# Substitutions in a minibinder for a DUF7668 protein

The target is a DUF7668 domain-containing protein from Eubacteriales.

Target sequence: MELKDTIKQEIINIYKLFVFKGYETLKRRYLSDDKQIEDFIRALHEYWEFWEEEGTVTMPSIDEFNSIEIIEIDTPKSALREFNVTFDFWINGKKSNLTLECYIEYYNQEDMRVYLYDLHAM

Starting binder sequence: MLKLTTYNVELFGENLNVKIFDTTKYSFMVRVKSEKGNVAVLPFLKKDYTYDEAVEETAKELLS

Modelled complex:
């Protein structure tokens, strides 16, 4: 499986954890600081509060995952290759302007590290 | 990370509910709501607008 396909699959897995509220797994597997999970949960609630609606992260159609944006970082700092990866959340069945951002360090075929990095909106 | 600030203010003779939502490092959105429930939302760059200027601009949009 090509590197970009492996990255895409990891983003799909992370996205599903938000859908199914698997926050303990997100914390254990994708965050370097366990306390960060509370920041991600708060950010979701503040996004919903801004729009004055309660929301649920929902699965998009499978084809929507083709829009995952993978940007390779030109000057990696520690890994062989590094990537910034983004995908927009679907909330209450609709695409939102809330964006999941992940950071990826690729060392070799057996060692790729994926981190939750940020939530932002535009 | 996203950050929300909410407060009430009187502008242009109206009592308004204001939400300011920092969306990126360089940008934010303002949502203004009147007592009647009318809403305006505008995006801003931090380099171009202070929060107070953006709130006034969004309130003008709501009331025009």
């Amino acid at each position: 499986m090509e590197l970009k396909d492996t990255i895409k699959q990891e983003i799909i897995n992370i996205y599903k954890l938000f859908v199914f509220k698997g926050y303990e797994t997100l914390k254990r597997r994708y965050l370097s600081d366990d306390k960060q999970i509370e920041d991600f949960i708060r950010a979701l609630h503040e996004y919903w509060e801004f729009w004055e609606e309660e929301g649920t992260v929902t699965m998009p159609s499978i084809d929507e995952f083709n829009s995952i944006e993978i940007i390779e970082i030109d000057t990696p700092k520690s890994a062989l290759r590094e990537f910034n990866v983004t995908f927009d959340f679907w909330i209450n069945g609709k695409k939102s302007n809330l964006t999941l951002e992940c950071y990826i360090e690729y060392y070799n075929q057996e060692d790729m590290r994926v981190y939750l990095y940020d939530l932002h909106a535009m | 990370m996203l950050k929300l600030t909410t407060y009430n203010v009187e502008l242009f003779g109206e009592n308004l509910n204001v939400k300011i939502f920092d969306t990126t490092k360089y940008s934010f959105m303002v949502r203004v709501k009147s007592e009647k429930g009318n809403v305006a939302v505008l995006p801003f760059l931090k380099k171009d607008y202070t929060y107070d200027e953006a709130v006034e601009e969004t309130a003008k949009e709501l009331l025009s």

All structures and binding effects described here are computed predictions, not experimental findings.

## 1. Met29 to Trp

Does changing the binder's Met29 to Trp make a better binder?

Yes, a better one is predicted. Methionine, on the third strand, rests against the target's Phe50 and Trp51. Tryptophan keeps both and also reaches Tyr47, Asn97 and Ala121, so its broad rings probably cover this largely nonpolar patch more fully. This design becomes the parent.

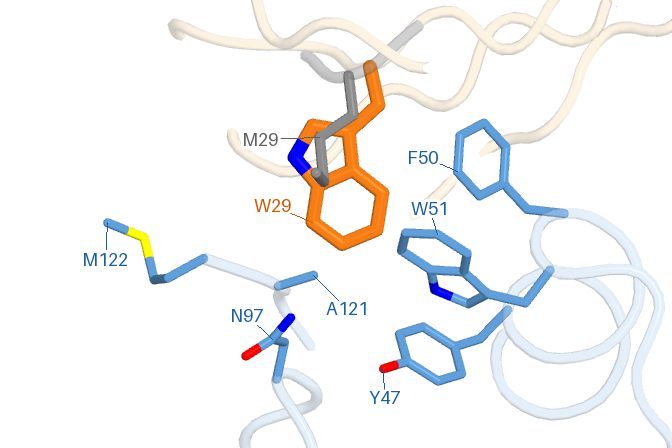
Met29 to Trp, with the old side chain gray, the new one orange, and target residues including Tyr47, Phe50 and Trp51 blue. Here and below, any dashes link polar atoms that lie close in one sampled model; the discussion ignores those that don't recur across predictions.

## 2. Thr24 to Asn

Can Thr24 to Asn be regarded as beneficial?

Yes, it is predicted to help. Threonine, on the second strand, only grazes the target's Ala121 and Met122. Asparagine hydrogen-bonds to the Ala121 backbone, apparently because its amide reaches farther than threonine's hydroxyl. Asn24 joins Trp29 in the parent.

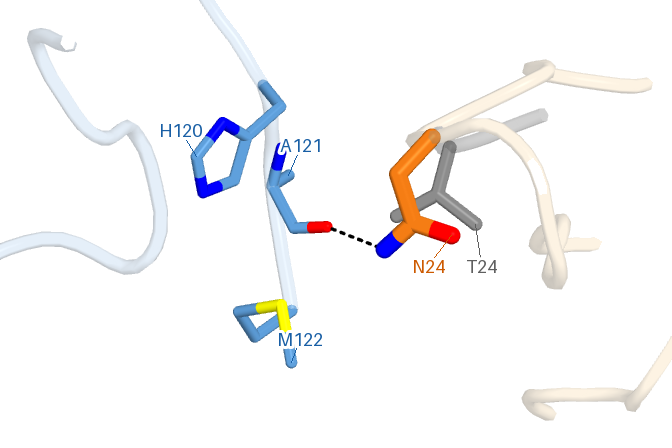
Thr24 to Asn beside the target's His120, Ala121 and Met122.

## 3. Trp29 to Met

What is the outcome of returning Trp29 to Met?

A large reduction in predicted binding. Methionine retains the target's Phe50 and Trp51 but gives up Tyr47, Asn97, Ala121 and Met122. The binder's Arg31 also loses touch with Trp51. The wider coverage evidently still matters with Asn24 present, and Trp29 stays.

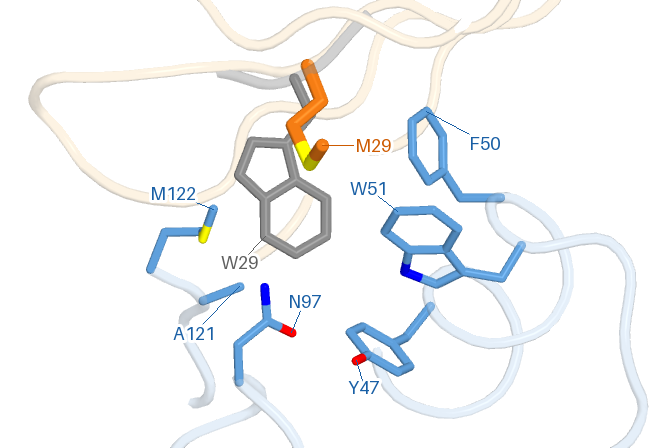
Trp29 to Met among target residues including Tyr47, Phe50, Trp51 and Met122.

## 4. Lys19 to Arg

Is binding up, down or flat after Lys19 to Arg?

Down, in the prediction. Lysine, on the second strand, lies against the target's Glu49, Phe50 and Glu52. Arginine still touches the latter two, hydrogen-bonds to the Glu49 backbone and forms a salt bridge with Glu52. These seemingly favorable contacts do not explain the decline. Lys19 stays.

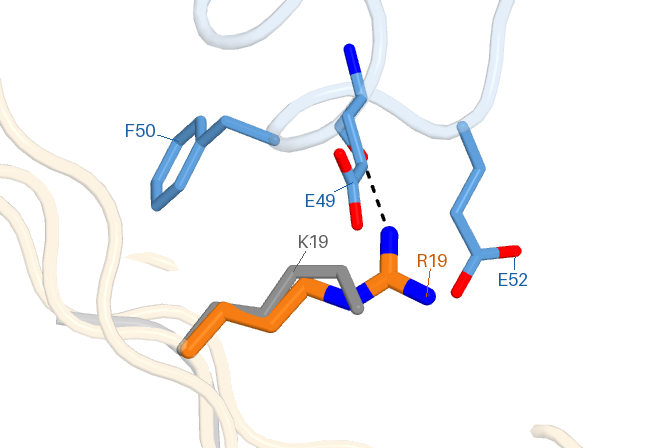
Lys19 to Arg near the target's Glu49, Phe50 and Glu52.

## 5. Lys33 to Glu

Would Lys33 to Glu be a step forward or backward?

A long step backward is predicted. Lysine, on the third strand, forms a salt bridge with the target's Glu52. Glutamate puts a negative charge there instead, probably turning attraction into repulsion. The parent is unchanged.

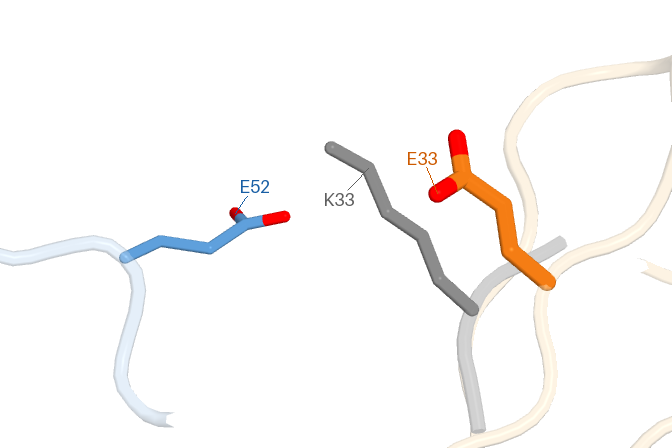
Lys33 to Glu beside the target's Glu52.

## 6. Lys33 to His

Does Lys33 to His make a better binder than the parent?

No, a poorer one is expected. Histidine replaces the salt bridge to the target's Glu52 with a hydrogen bond. Being mostly uncharged at neutral pH, it likely avoids glutamate's repulsion without matching lysine's attraction. Lys33 stays.

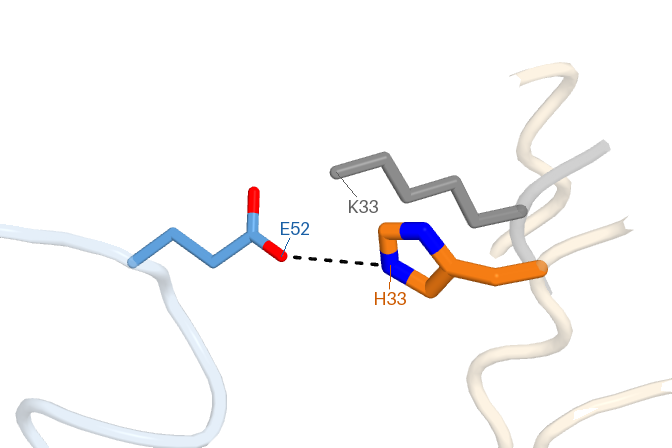
Lys33 to His beside the target's Glu52.

## 7. Val41 to Thr

Can Val41 to Thr be considered helpful?

No, it is predicted to be detrimental. Both residues sit against the target's Phe50 and Trp51 from the fourth strand. Threonine has nearly valine's shape but trades a methyl for a hydroxyl, which may be poorly suited to these aromatic rings. Val41 is kept.

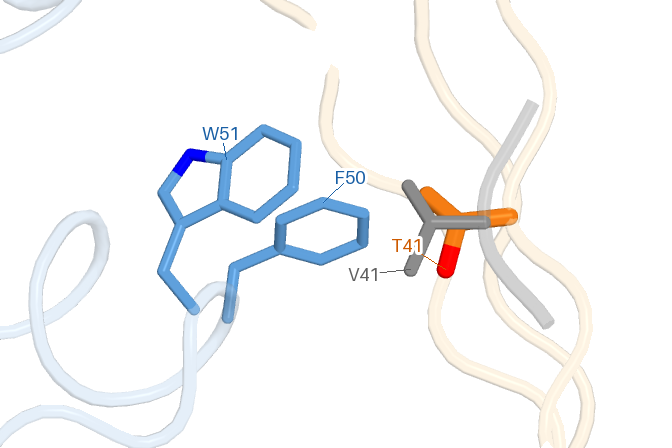
Val41 to Thr against the target's Phe50 and Trp51.

## 8. Leu2 to Phe

What does Leu2 to Phe do to binding?

It sharply reduces predicted binding. Leucine, in the N-terminal loop, nestles among the target's Ala43, Leu98, Leu119 and His120. The phenylalanine design cannot be placed reliably on the target, so its contacts are unknown. A larger, rigid ring may not fit. Leu2 remains.

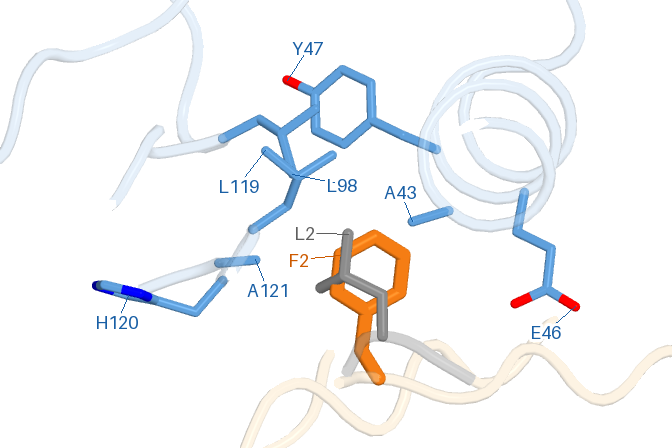
Leu2 to Phe among target residues including Ala43, Leu98, Leu119 and His120.

## 9. Arg31 to Glu

Does binding rise, fall or hold after Arg31 to Glu?

It falls steeply in the prediction. Arginine, on the third strand, lies along the target's Phe50, Trp51 and Glu52 and forms a salt bridge with Glu52. With glutamate, no dependable bound arrangement emerges, plausibly because both the long side chain and its positive charge are gone. Arg31 stays.

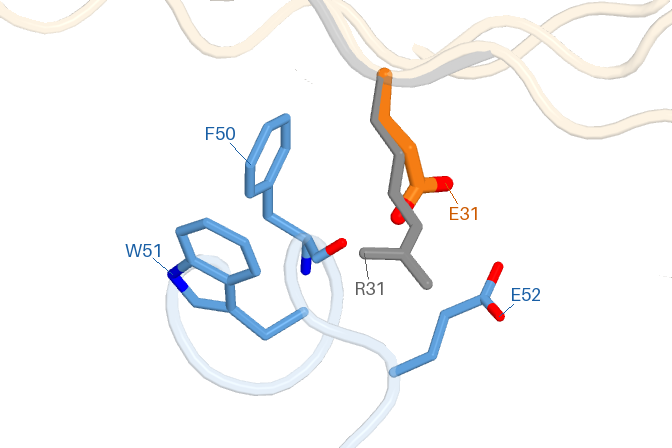
Arg31 to Glu, overlaid on the parent's pose, near the target's Phe50, Trp51 and Glu52.

## 10. Thr23 to Met

Which way would Thr23 to Met take the binder?

Far backward, by prediction. Threonine, on the second strand, touches the target's Ala121, and their backbones share a hydrogen bond. The methionine design's position on the target is uncertain. Threonine's short, branched side chain favors strand geometry and may support that pairing, so it is plausibly hard to replace. The parent keeps Thr23.

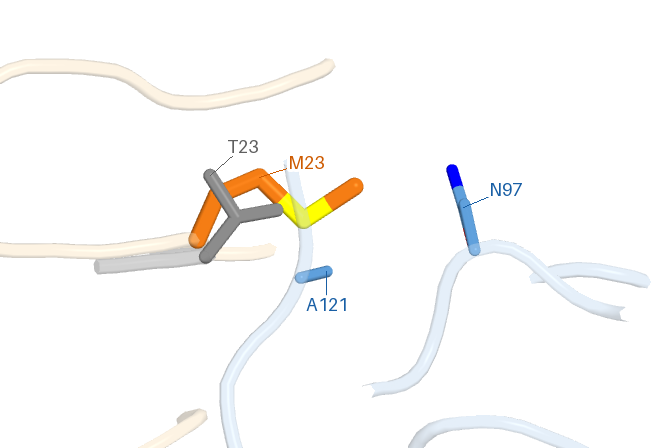
Thr23 to Met near the target's Asn97 and Ala121.

## 11. Arg31 to Leu

Is the Arg31 to Leu design a better binder than the parent?

No, it is predicted to be much poorer, with no trustworthy placement. Leucine could in principle suit the target's Phe50 and Trp51, but cannot pair with Glu52. Since it fares badly without adding a negative charge, repulsion alone is unlikely to explain glutamate's result. Arginine's reach and charge appear important, and it stays.

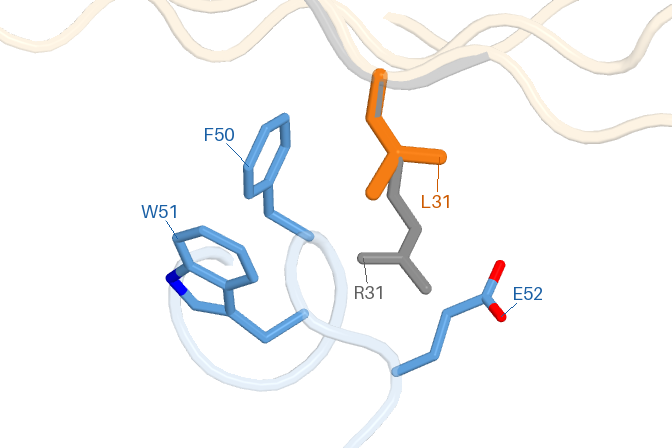
Arg31 to Leu, overlaid on the parent's pose, beside the target's Phe50, Trp51 and Glu52.

## 12. Thr6 to Arg

Can Thr6 to Arg be counted as beneficial?

No, it is predicted to be inconsequential. Threonine, on the first strand, just brushes the target's Glu49, whereas arginine forms salt bridges with Glu46 and Glu49. Elsewhere the binder's Trp29 hydrogen-bonds to the target's Met122 backbone but loses Tyr47 and Asn97. Gains and losses may cancel, or the bridges may barely repay the cost of displacing water. Thr6 stays.

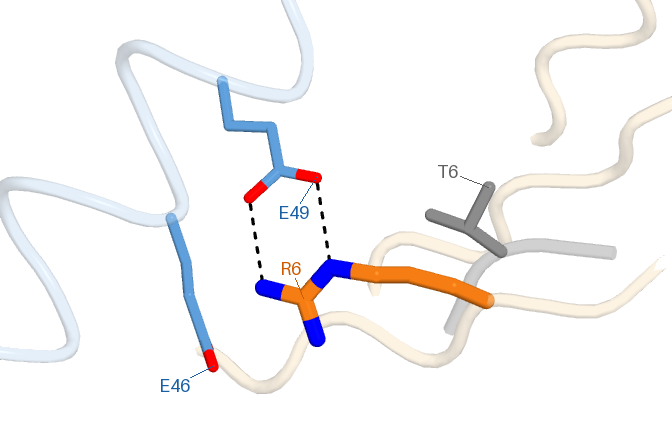
Thr6 to Arg near the target's Glu46 and Glu49.

## 13. Lys3 to Leu

What is the binding outcome of Lys3 to Leu?

A large predicted reduction, with no reliable bound structure. Lysine, on the first strand, has only marginal contact with the target's Glu46, too little to explain the loss. Its charge may help at a distance against this acidic surface. Lys3 is retained.

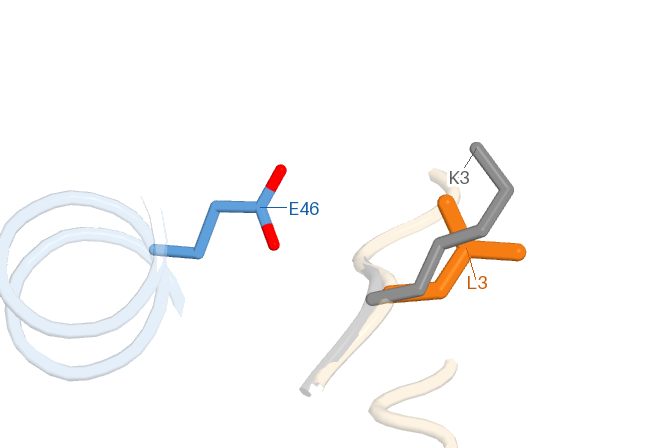
Lys3 to Leu near the target's Glu46.

## 14. Lys33 to Leu

Is binding up, down or flat after Lys33 to Leu?

Predicted binding is down. Leucine loses the salt bridge to the target's Glu52 and makes no lasting target contact. The series suggests that charge governs this position: positive lysine does best, neutral histidine and leucine worse, and negative glutamate much worse. The parent stands.

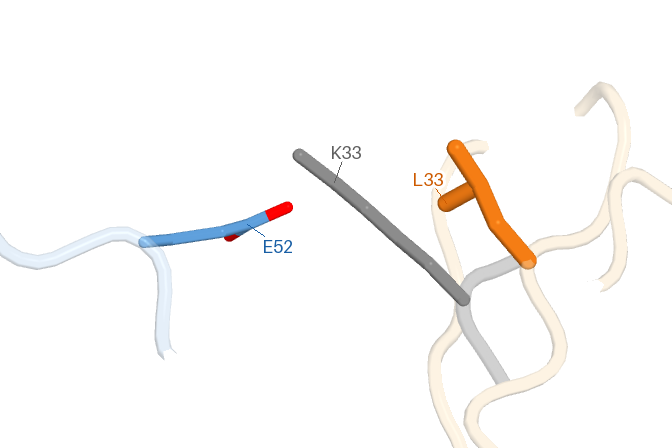
Lys33 to Leu near the target's Glu52.

## 15. Val41 to Ala

Would Val41 to Ala move the binder forward or backward?

A long way backward, in the prediction, and the complex becomes uncertain. Alanine is probably too small to replace valine against the target's Phe50 and Trp51, and it also favors strands less. Taken with threonine's milder loss, this suggests that both bulk and nonpolar character count. Val41 stays.

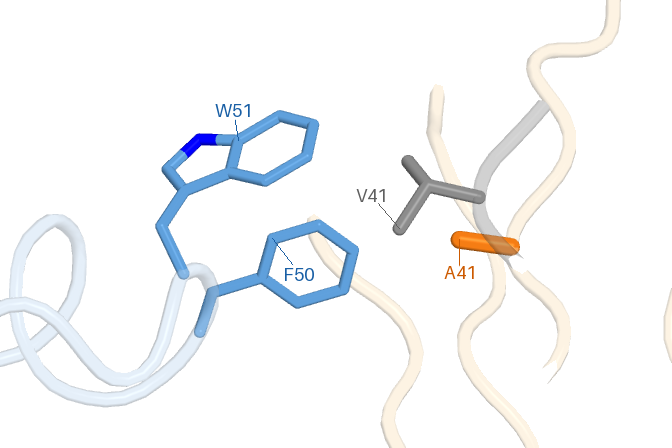
Val41 to Ala beside the target's Phe50 and Trp51.

## 16. Phe21 to Leu

Does Phe21 to Leu make a better binder than the parent?

Yes, a much better one is predicted. Phenylalanine, on the second strand, touches the target's Glu46, Tyr47 and Phe50, while leucine keeps only Phe50. However, the binder's Met1 now reaches the target's Asp118, and its Leu2 gains contact with Tyr47 and a backbone-to-backbone hydrogen bond with Leu119. The smaller side chain may let the N-terminal loop settle closer. Leu21 is carried forward.

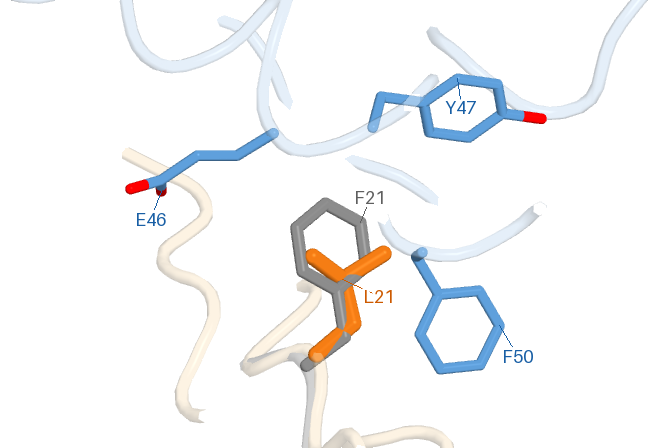
Phe21 to Leu beside the target's Glu46, Tyr47 and Phe50.

## What does this target want from a binder?

The best design combines Met29 to Trp, Thr24 to Asn and Phe21 to Leu. Its interface is confidently modelled, and it is predicted to bind far better than the starting design.

Final sequence: MLKLTTYNVELFGENLNVKILDTNKYSFWVRVKSEKGNVAVLPFLKKDYTYDEAVEETAKELLS

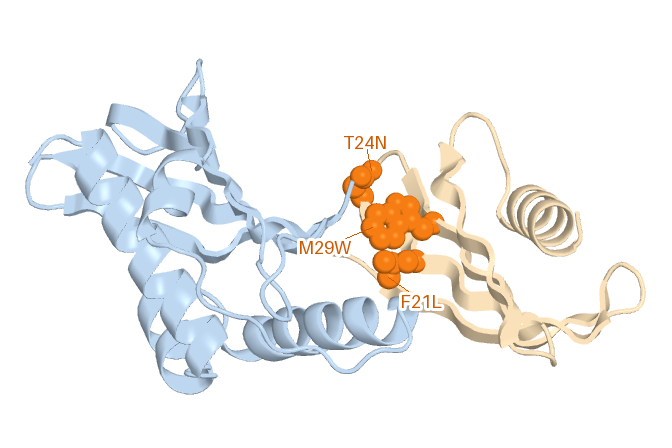
The final complex, with the target pale blue, the binder pale orange, and side chains that differ from the start as orange spheres.

The predictions favor well-fitted nonpolar coverage of the target's Tyr47, Phe50 and Trp51, with a broad tryptophan at binder position 29, a smaller leucine at 21 and valine at 41. Beside this patch, the target's Glu52 favors the positive charges of the binder's Arg31 and Lys33, and lysine is preferred to arginine at 19.

The target's strand from Asp118 to Ala121 offers backbone hydrogen bonds, taken up by the binder's Met1, Leu2, Thr23 and Asn24. The binder's Leu4 also lies along the target helix bearing Glu46, Glu49 and Phe50, though it is never varied.

The predictions argue against removing positive charge at binder positions 3, 31 or 33, placing phenylalanine at 2 or methionine at 23, and making 41 smaller or polar. They favor overall fit above added contacts: new salt bridges at 6 and 19 bring no predicted gain, while a residue that touches less at 21 brings a large one.